# Editing a minibinder against a DUF192 domain-containing protein

The target is a DUF192 domain-containing protein from *Ruegeria lacuscaerulensis*.

Target sequence: MIRVLSVAATILSVWTGTAFAACSADRVNLKNEKSQISFDIELAVTPQERARGLMFRESMPQRAGMLFIFDPPQRVAFWMKNTLIPLDMIFVNRAGEVVNVHSDAIPGDLSLIEGGDSVYAVLEINAGLARRYLIEPGTQMQHEVFSQGPAIWPC

Starting binder: ELERSEALEADIEAVAEEYVREYRANNDPDEPLDFGGFVEFYFRKRGLPYSLKLANIIVQVFDEYAEENGLALYFAQSFVFFSARAAQ

Backbone model:
């Protein structure tokens, strides 16, 4: 770090030096005024991956999840057919803002769960964690998938 | 509550045959069926307003149709409803 830049870096900027690597492909960050939490994720990007989802999984680690990507943003719905673990579903717009949360989806339930009209990403996690970490509409999500447009929480 | 009648199922299956024929003509045979696209196609073809309860029946009947006809290579957890007209 150059000493001349150290004076500029202390002008109360949260951006210091060259350590800006806040994002990784296999981790998603969420924050709001009440909490902040990260999940280790698999991406579901292809039609085949999104269709399969977490079906047939018998468990997953506490802080694991799957991040579904719908590019362009679309109207999406989920069900729990062939899904053996209870899940929370977190629906996110193109900017990375949570717009809907469906908690405690029931394994095997064939009722459709709607996410909204313009959903870009969906995070599926173990049931109860959205409540535990206060993940609510307005929560900000950070991941490199939001970087190709205006992101509410940039990398 | 809206119920699955034999007449409704038969109608959905008739529309499904048309949709699948068109879908297969325009897509890779290994690509998962577009269940959300079928739901939208059905509502448009019948001139019906969107209803979550009817959409759910349509998806269930279409899923059974696909299994019975050996059309599904993948199990669907998520559905994409094409809503370009809703953006107007």
């Amino acid at each position: 770090m150059i000493r001349v830049l150290s004076v500029a870096a202390t002008i109360l900027s949260v951006w210091t030096g060259t350590a800006f690597a806040a994002c990784s492909a296999d981790r998603v960050n969420l924050k709001n005024e009440k909490s902040q939490i990260s999940f280790d994720i698999e991406l579901a990007v292809t039609p085949q991956e999104r269709a399969r989802g977490l079906m047939f999984r018998e468990s997953m680690p506490q802080r694991a999840g799957m991040l579904f990507i719908f590019d362009p943003p679309q109207r999406v719905a989920f069900w729990m057919k062939n899904t053996l673990i209870p899940l929370d579903m977190i629906f996110v717009n193109r900017a990375g803002e949570v717009v809907n949360v469906h908690s405690d989806a029931i394994p095997g339930d064939l009722s459709l769960i709607e996410g909204g009209d313009s959903v870009y990403a969906v995070l599926e996690i173990n049931a109860g964690l959205a409540r535990r970490y206060l993940i609510e509409p307005g929560t900000q999500m950070q991941h490199e998938v939001f970087s190709q447009g205006p992101a509410i929480w940039p990398c | 509550e809206l119920e699955r009648s034999e007449a409704l199922e038969a109608d959905i299956e008739a529309v499904a045959e048309e949709y699948v024929r068109e879908y297969r003509a325009n897509n890779d045979p290994d690509e998962p069926l577009d269940f959300g696209g079928f739901v939208e196609f059905y509502f448009r073809k019948r001139g019906l307003p969107y209803s979550l309860k009817l959409a759910n029946i349509i998806v269930q009947v279409f899923d059974e149709y696909a299994e019975e006809n050996g059309l599904a290579l993948y199990f669907a957890q998520s559905f994409v409803f094409f809503s370009a007209r809703a953006a107007q």

Every structure and change in binding described here is computed, not measured.

## A76->S + Q77->H

Q: Binder A76 makes a backbone hydrogen bond to target W79. Its neighbour Q77 hydrogen-bonds to target A51, L54, W79 and E124. What does A76->S + Q77->H do to predicted affinity?

A: Nothing meaningful. Both new residues only graze the target, and the contacts don't explain why losing those bonds costs so little. The starting binder remains the template, the best design so far.

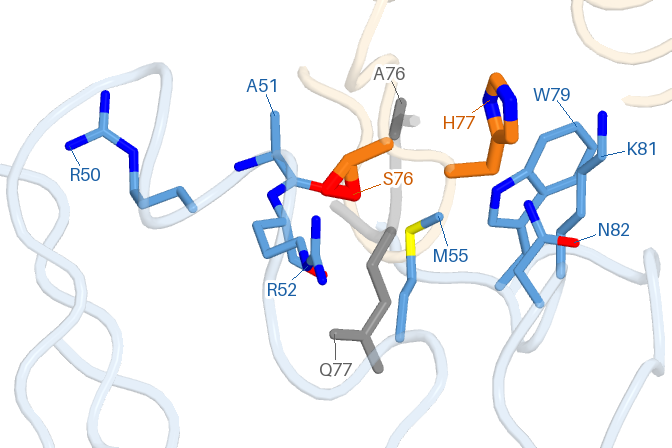
A76->S + Q77->H near target A51, M55 and W79, with old side chains gray, new ones orange and target residues blue. Throughout, dashed lines are the polar contacts of just the one model drawn; only those that persist from model to model count as bonds in the text.

## F35->H + Q77->H

Q: Binder F35, in helix 2, has no steady target contact, while loop residue Q77 lies against target M55 and F78. Is F35->H + Q77->H predicted to retain less affinity than the template?

A: No, it is predicted to hold more, and becomes the template. H35 brushes target W79. This time H77 keeps the backbone bonds to target A51 and W79, packs against G53, M55, F68 and F78, and hydrogen-bonds to T83 and E124. A flat, polar ring plausibly suits this mixed pocket, though its fit seems to depend on the accompanying edit.

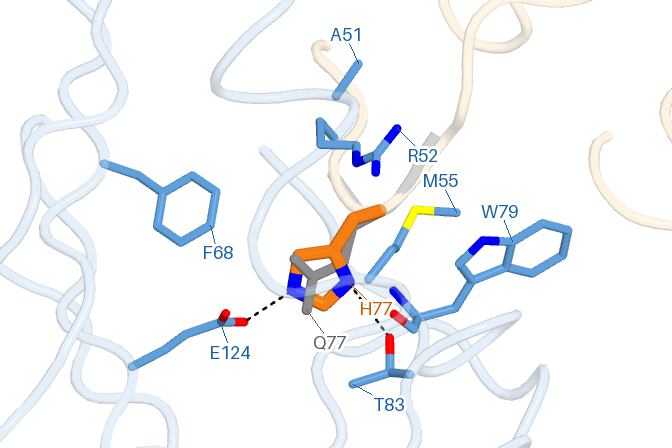
Q77->H among target A51, M55, F68, W79, T83 and E124.

## N56->T + Y74->M

Q: Binder N56, in helix 3, hydrogen-bonds to the backbone of target L110 and L112. Loop residue Y74 grazes target Q48. Is weaker binding predicted for N56->T + Y74->M?

A: No, comparable binding is predicted, so the template stays. T56 loses both bonds but still touches target S111 and L112. M74 settles against target A51, perhaps offsetting the loss.

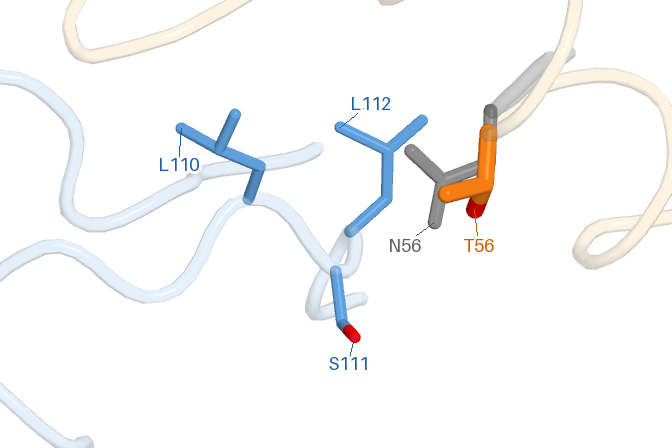
N56->T beside target L110, S111 and L112.

## A76->I + F81->H

Q: Binder A76 bonds through its backbone to target W79, and loop residue F81 rests on target R75, A77 and L112. Does A76->I + F81->H strengthen predicted binding?

A: No, predicted binding gets weaker, and the pair is dropped. I76 keeps its bond. H81 keeps a backbone bond to target R75 but trades its packing partners for Q74. This largely nonpolar patch may prefer phenylalanine to a smaller, polar ring.

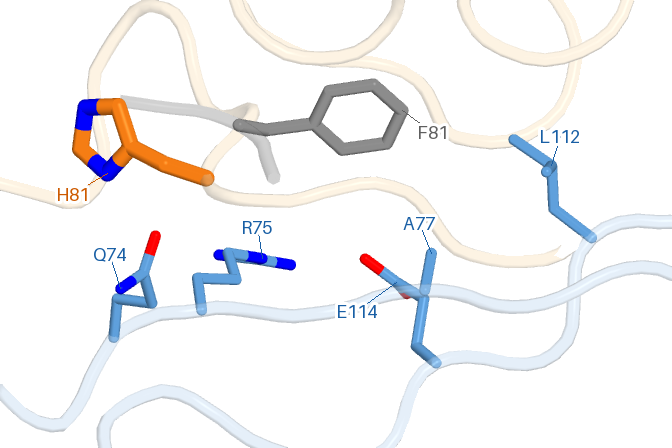
F81->H near target Q74, R75, A77 and L112.

## H77->T + F82->Y

Q: Binder H77 reaches target M55, T83 and E124, while loop residue F82 skims target Q74 and R75. What's the predicted outcome of H77->T + F82->Y?

A: A reduction, so the template stands. T77 keeps the backbone bonds and adds bonds to target A51 and R52, but loses M55, T83 and E124. Threonine is probably too short to span the pocket. Y82 remains peripheral, though binder F81 also loses target L112.

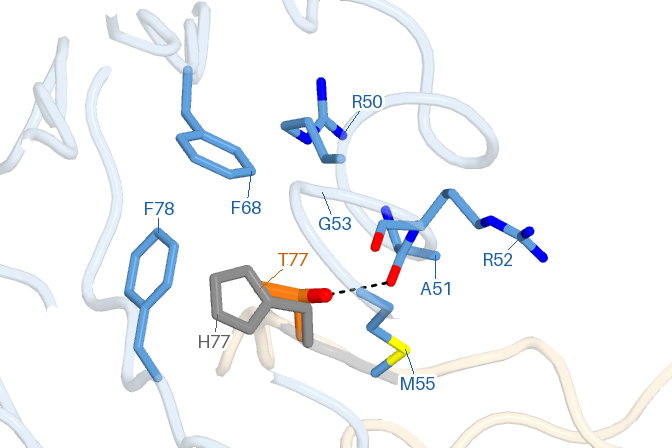
H77->T among target A51, R52, G53, M55, F68 and F78.

## L52->F + Y74->M

Q: Binder L52, in helix 3, leans on target L112 and E114, and Y74 grazes target Q48. What does L52->F + Y74->M do to predicted affinity?

A: Raises it, and both edits enter the template. F52 extends to target I113 and M74 meets A51, although binder Y50 and N56 lose hydrogen bonds to target E114 and L110, respectively. Y74->M was neutral alongside N56->T, hinting that the broader ring helps by covering more of the target's strand, but neither edit is tested alone.

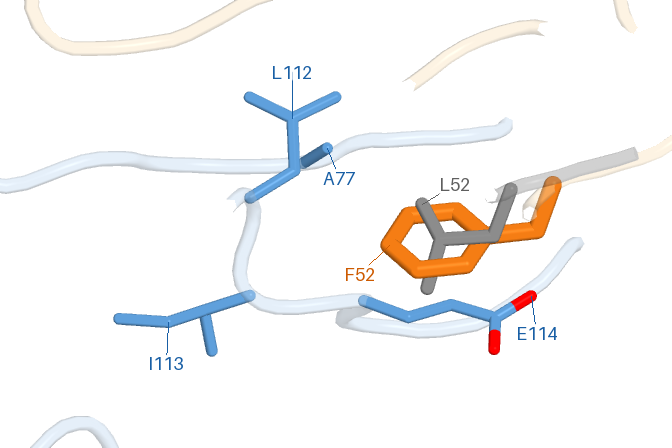
L52->F against target L112, I113 and E114.

## F79->M + S83->D

Q: Binder strand residue F79 pairs backbones with target A77 and contacts A77, F78, W79 and L112. Binder S83, in a loop, skims target Q74. Is F79->M + S83->D predicted to retain less affinity than the template?

A: No, about the same, and neither edit is kept. M79 preserves the pairing and the packing on target W79 and L112, so a flexible hydrophobic chain seems sufficient. Binder F75 gains target A51 and R52, while D83 stays marginal.

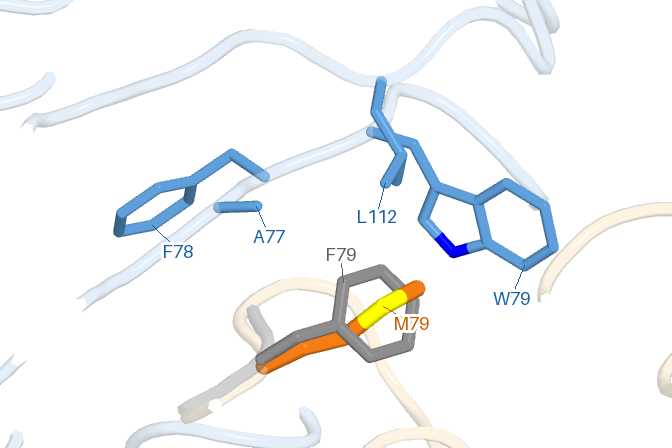
F79->M beside target A77, F78, W79 and L112.

## S83->W + A84->Y

Q: Near the binder's C-terminus, S83 skims target Q74 and A84 makes no lasting contact. Is weaker binding predicted for S83->W + A84->Y?

A: Yes, much weaker binding is predicted, and both are discarded. W83 finds no steady partner and Y84 only brushes target R75. The contacts don't explain so large a drop.

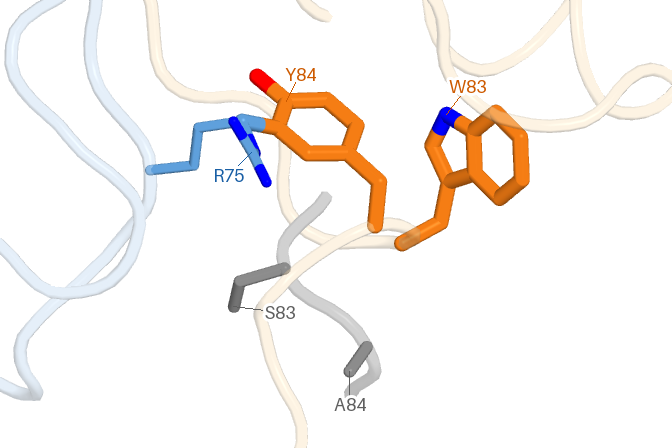
S83->W + A84->Y near target R75, with the old binder laid onto the new pose.

## S78->A + F79->M

Q: Binder strand residue S78 hydrogen-bonds to the backbone of target R50 and touches F78. Next door, binder F79 packs against target W79 and L112. Does S78->A + F79->M strengthen predicted binding?

A: Yes, and this candidate becomes the template. A78 bonds backbone to backbone with target R50 and nestles against F68, F70 and F78, while M79 holds W79 and L112. Binder H35 now packs on target W79, though H77 loses its bond to target T83. Since F79->M was neutral with S83->D, alanine is the likelier contributor: an aromatic pocket should favor a methyl over a hydroxyl.

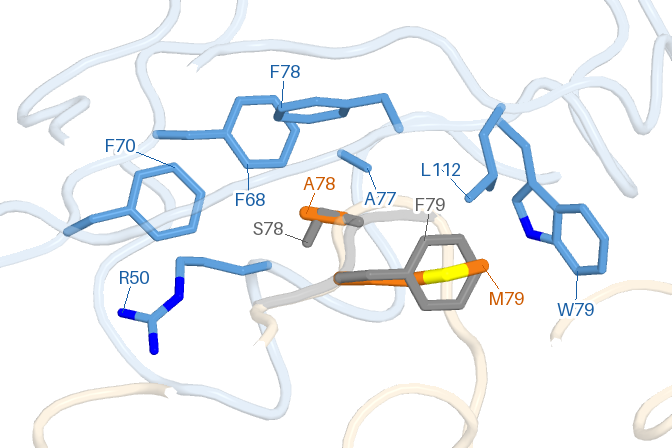
S78->A + F79->M among target R50, F68, F70, F78, W79 and L112.

## F43->R + V80->I

Q: Binder F43, in helix 2, has no steady target contact, and strand residue V80 sits against target F70 and Q74. What's the predicted outcome of F43->R + V80->I?

A: A large reduction, leaving the template unchanged. I80 keeps the same partners and R43 gains none, so the contacts offer no explanation. A charge at position 43 might disturb the binder's own fold, or isoleucine might crowd its site.

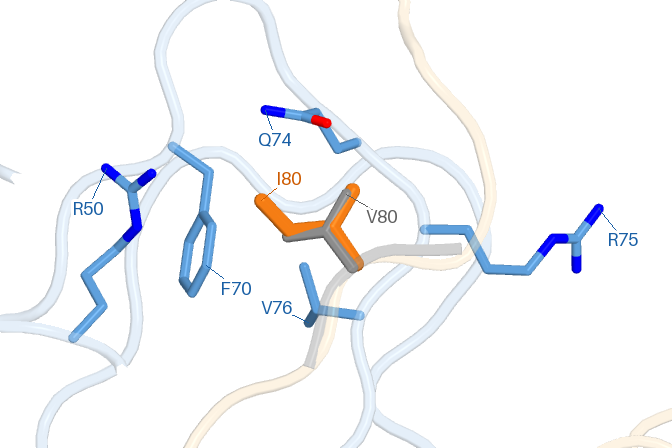
V80->I beside target F70 and Q74.

## F75->D + V80->I

Q: Binder loop residue F75 covers target A51, R52, M55 and F56, and V80 touches target F70 and Q74. What does F75->D + V80->I do to predicted affinity?

A: Lowers it, so neither is adopted. D75 abandons that patch for a salt bridge with target K81, and binder A76 loses its backbone bond to target A51. An ion pair probably can't replace the hydrophobic packing. I80 keeps its contacts but may share the blame, having now appeared in two candidates predicted to be weaker.

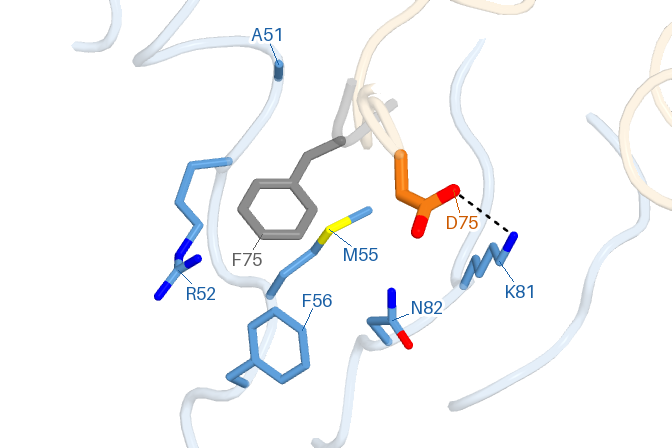
F75->D near target A51, R52, M55, F56 and K81.

## V59->L + S83->T

Q: Binder V59, in helix 3, touches target W79 and L112, while S83 skims target Q74. Is V59->L + S83->T predicted to retain less affinity than the template?

A: Yes, far less, and the template stays. Both residues keep their partners, but binder D63 stops packing against target K81. Leucine's extra length may nudge the helix away, though the contacts hardly account for the size of the loss.

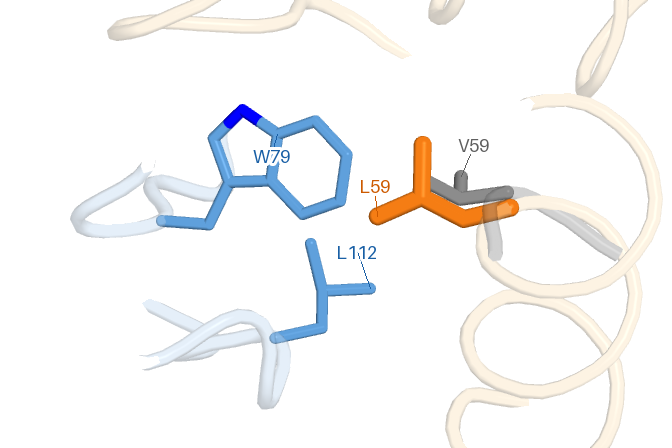
V59->L against target W79 and L112.

## A55->G + F75->L

Q: Binder A55, in helix 3, grazes target L112, and F75 covers the patch around target M55 and F56. Is weaker binding predicted for A55->G + F75->L?

A: Yes, weaker binding is predicted, and the pair is set aside. L75 reaches the same residues and G55 still grazes target L112. Binder Q60 gains packing on target L110, while D63 loses it on K81. Glycine may loosen the helix, or leucine may cover the patch less fully.

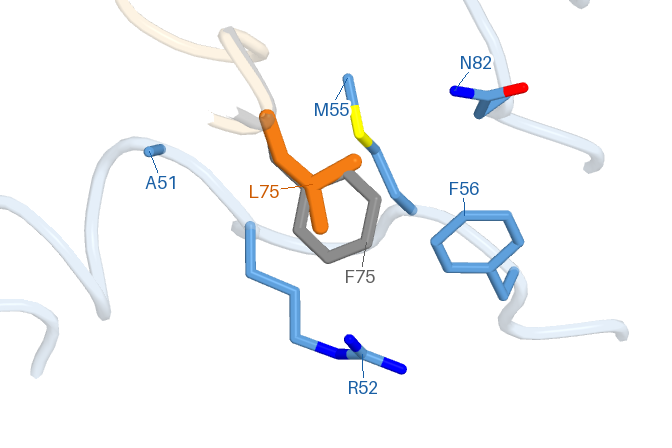
F75->L beside target A51, R52, M55 and F56.

## F75->M + M79->Y

Q: Binder F75 spans target A51, R52, M55 and F56, and M79 lies against target W79 and L112. Does F75->M + M79->Y strengthen predicted binding?

A: No, predicted binding gets much weaker, and neither is kept. M75 holds only target F56, and binder A76 and A78 lose their backbone bonds to target A51 and R50. Y79 keeps its packing and adds a hydrogen bond to target W79. Phenylalanine was tolerated at 79, so the trouble more likely lies in tyrosine's hydroxyl or the missing ring at 75.

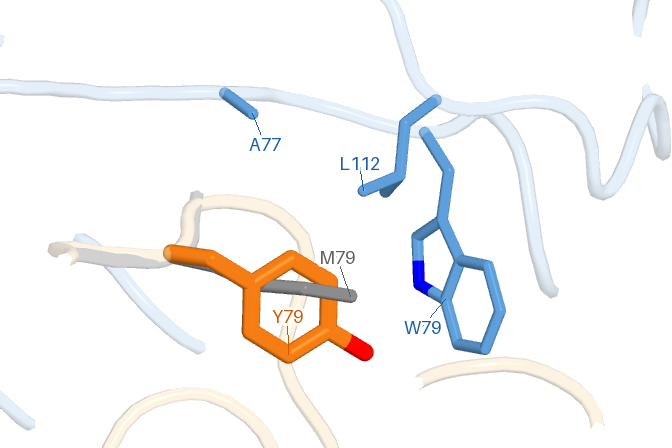
M79->Y beside target A77, W79 and L112.

## Y50->N + F81->L

Q: Binder loop residues Y50 and F81 both lean on target R75, and F81 also reaches A77 and L112. What's the predicted outcome of Y50->N + F81->L?

A: A large reduction, so the template holds. N50 loses steady contact. L81 keeps its backbone bond to target R75 but packs only on A77. Binder F82 moves against target R75, apparently too little to replace two aromatic faces that suit arginine's flat, charged group.

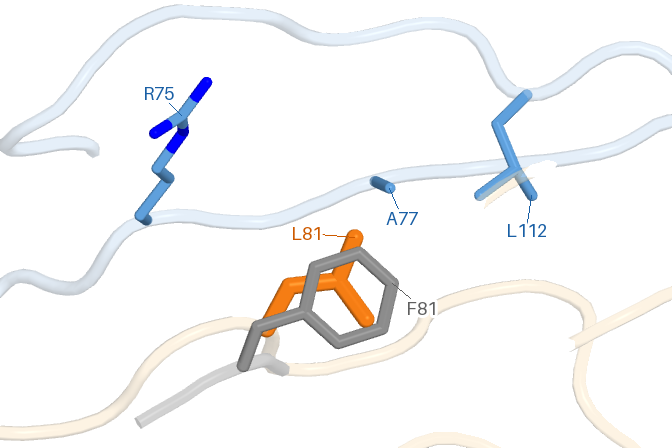
F81->L near target R75, A77 and L112.

## What this target wants

The best design overall comes from the S78->A + F79->M candidate and carries F35->H + L52->F + Y74->M + Q77->H + S78->A + F79->M. It is predicted to bind far better than the starting binder, with a confidently modelled interface.

Final binder: ELERSEALEADIEAVAEEYVREYRANNDPDEPLDHGGFVEFYFRKRGLPYSFKLANIIVQVFDEYAEENGLALMFAHAMVFFSARAAQ

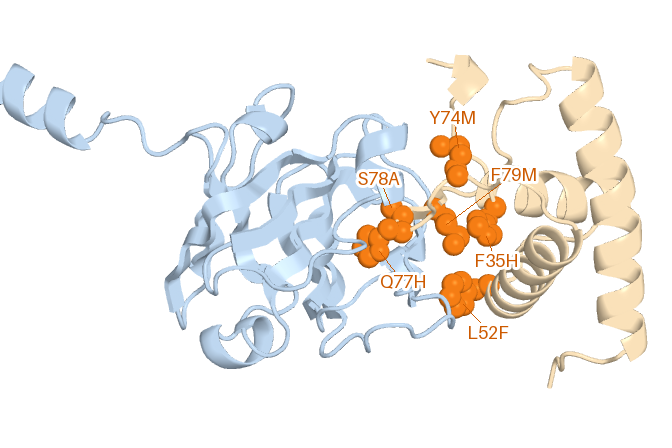
The final complex, with the target pale blue, the binder pale orange and side chains that differ from the start as orange spheres.

The predictions favor a binder whose residues 76 to 81 make backbone bonds with target R50, A51, R75, A77 and W79. Along that stretch, they prefer histidine at 77, reaching target M55 and E124, and alanine at 78 in the pocket of target F68, F70 and F78. Methionine or phenylalanine serves at 79, and valine at 80.

Aromatic rings are favored around it: binder F75 over target M55 and F56, Y50 and F81 against target R75, and F52 along target L112 to E114. Helix 3 also supplies a compact V59 against target W79 and L112, and D63 for a salt bridge with target K81.

The predictions argue against replacing the rings at binder 50, 75 and 81, shortening 77, enlarging 59 or 80, or putting tyrosine at 79. They also disfavor arginine at 43, glycine at 55 and bulky aromatics at 83 and 84. Because every edit came with a partner, these preferences are inferences from pairs.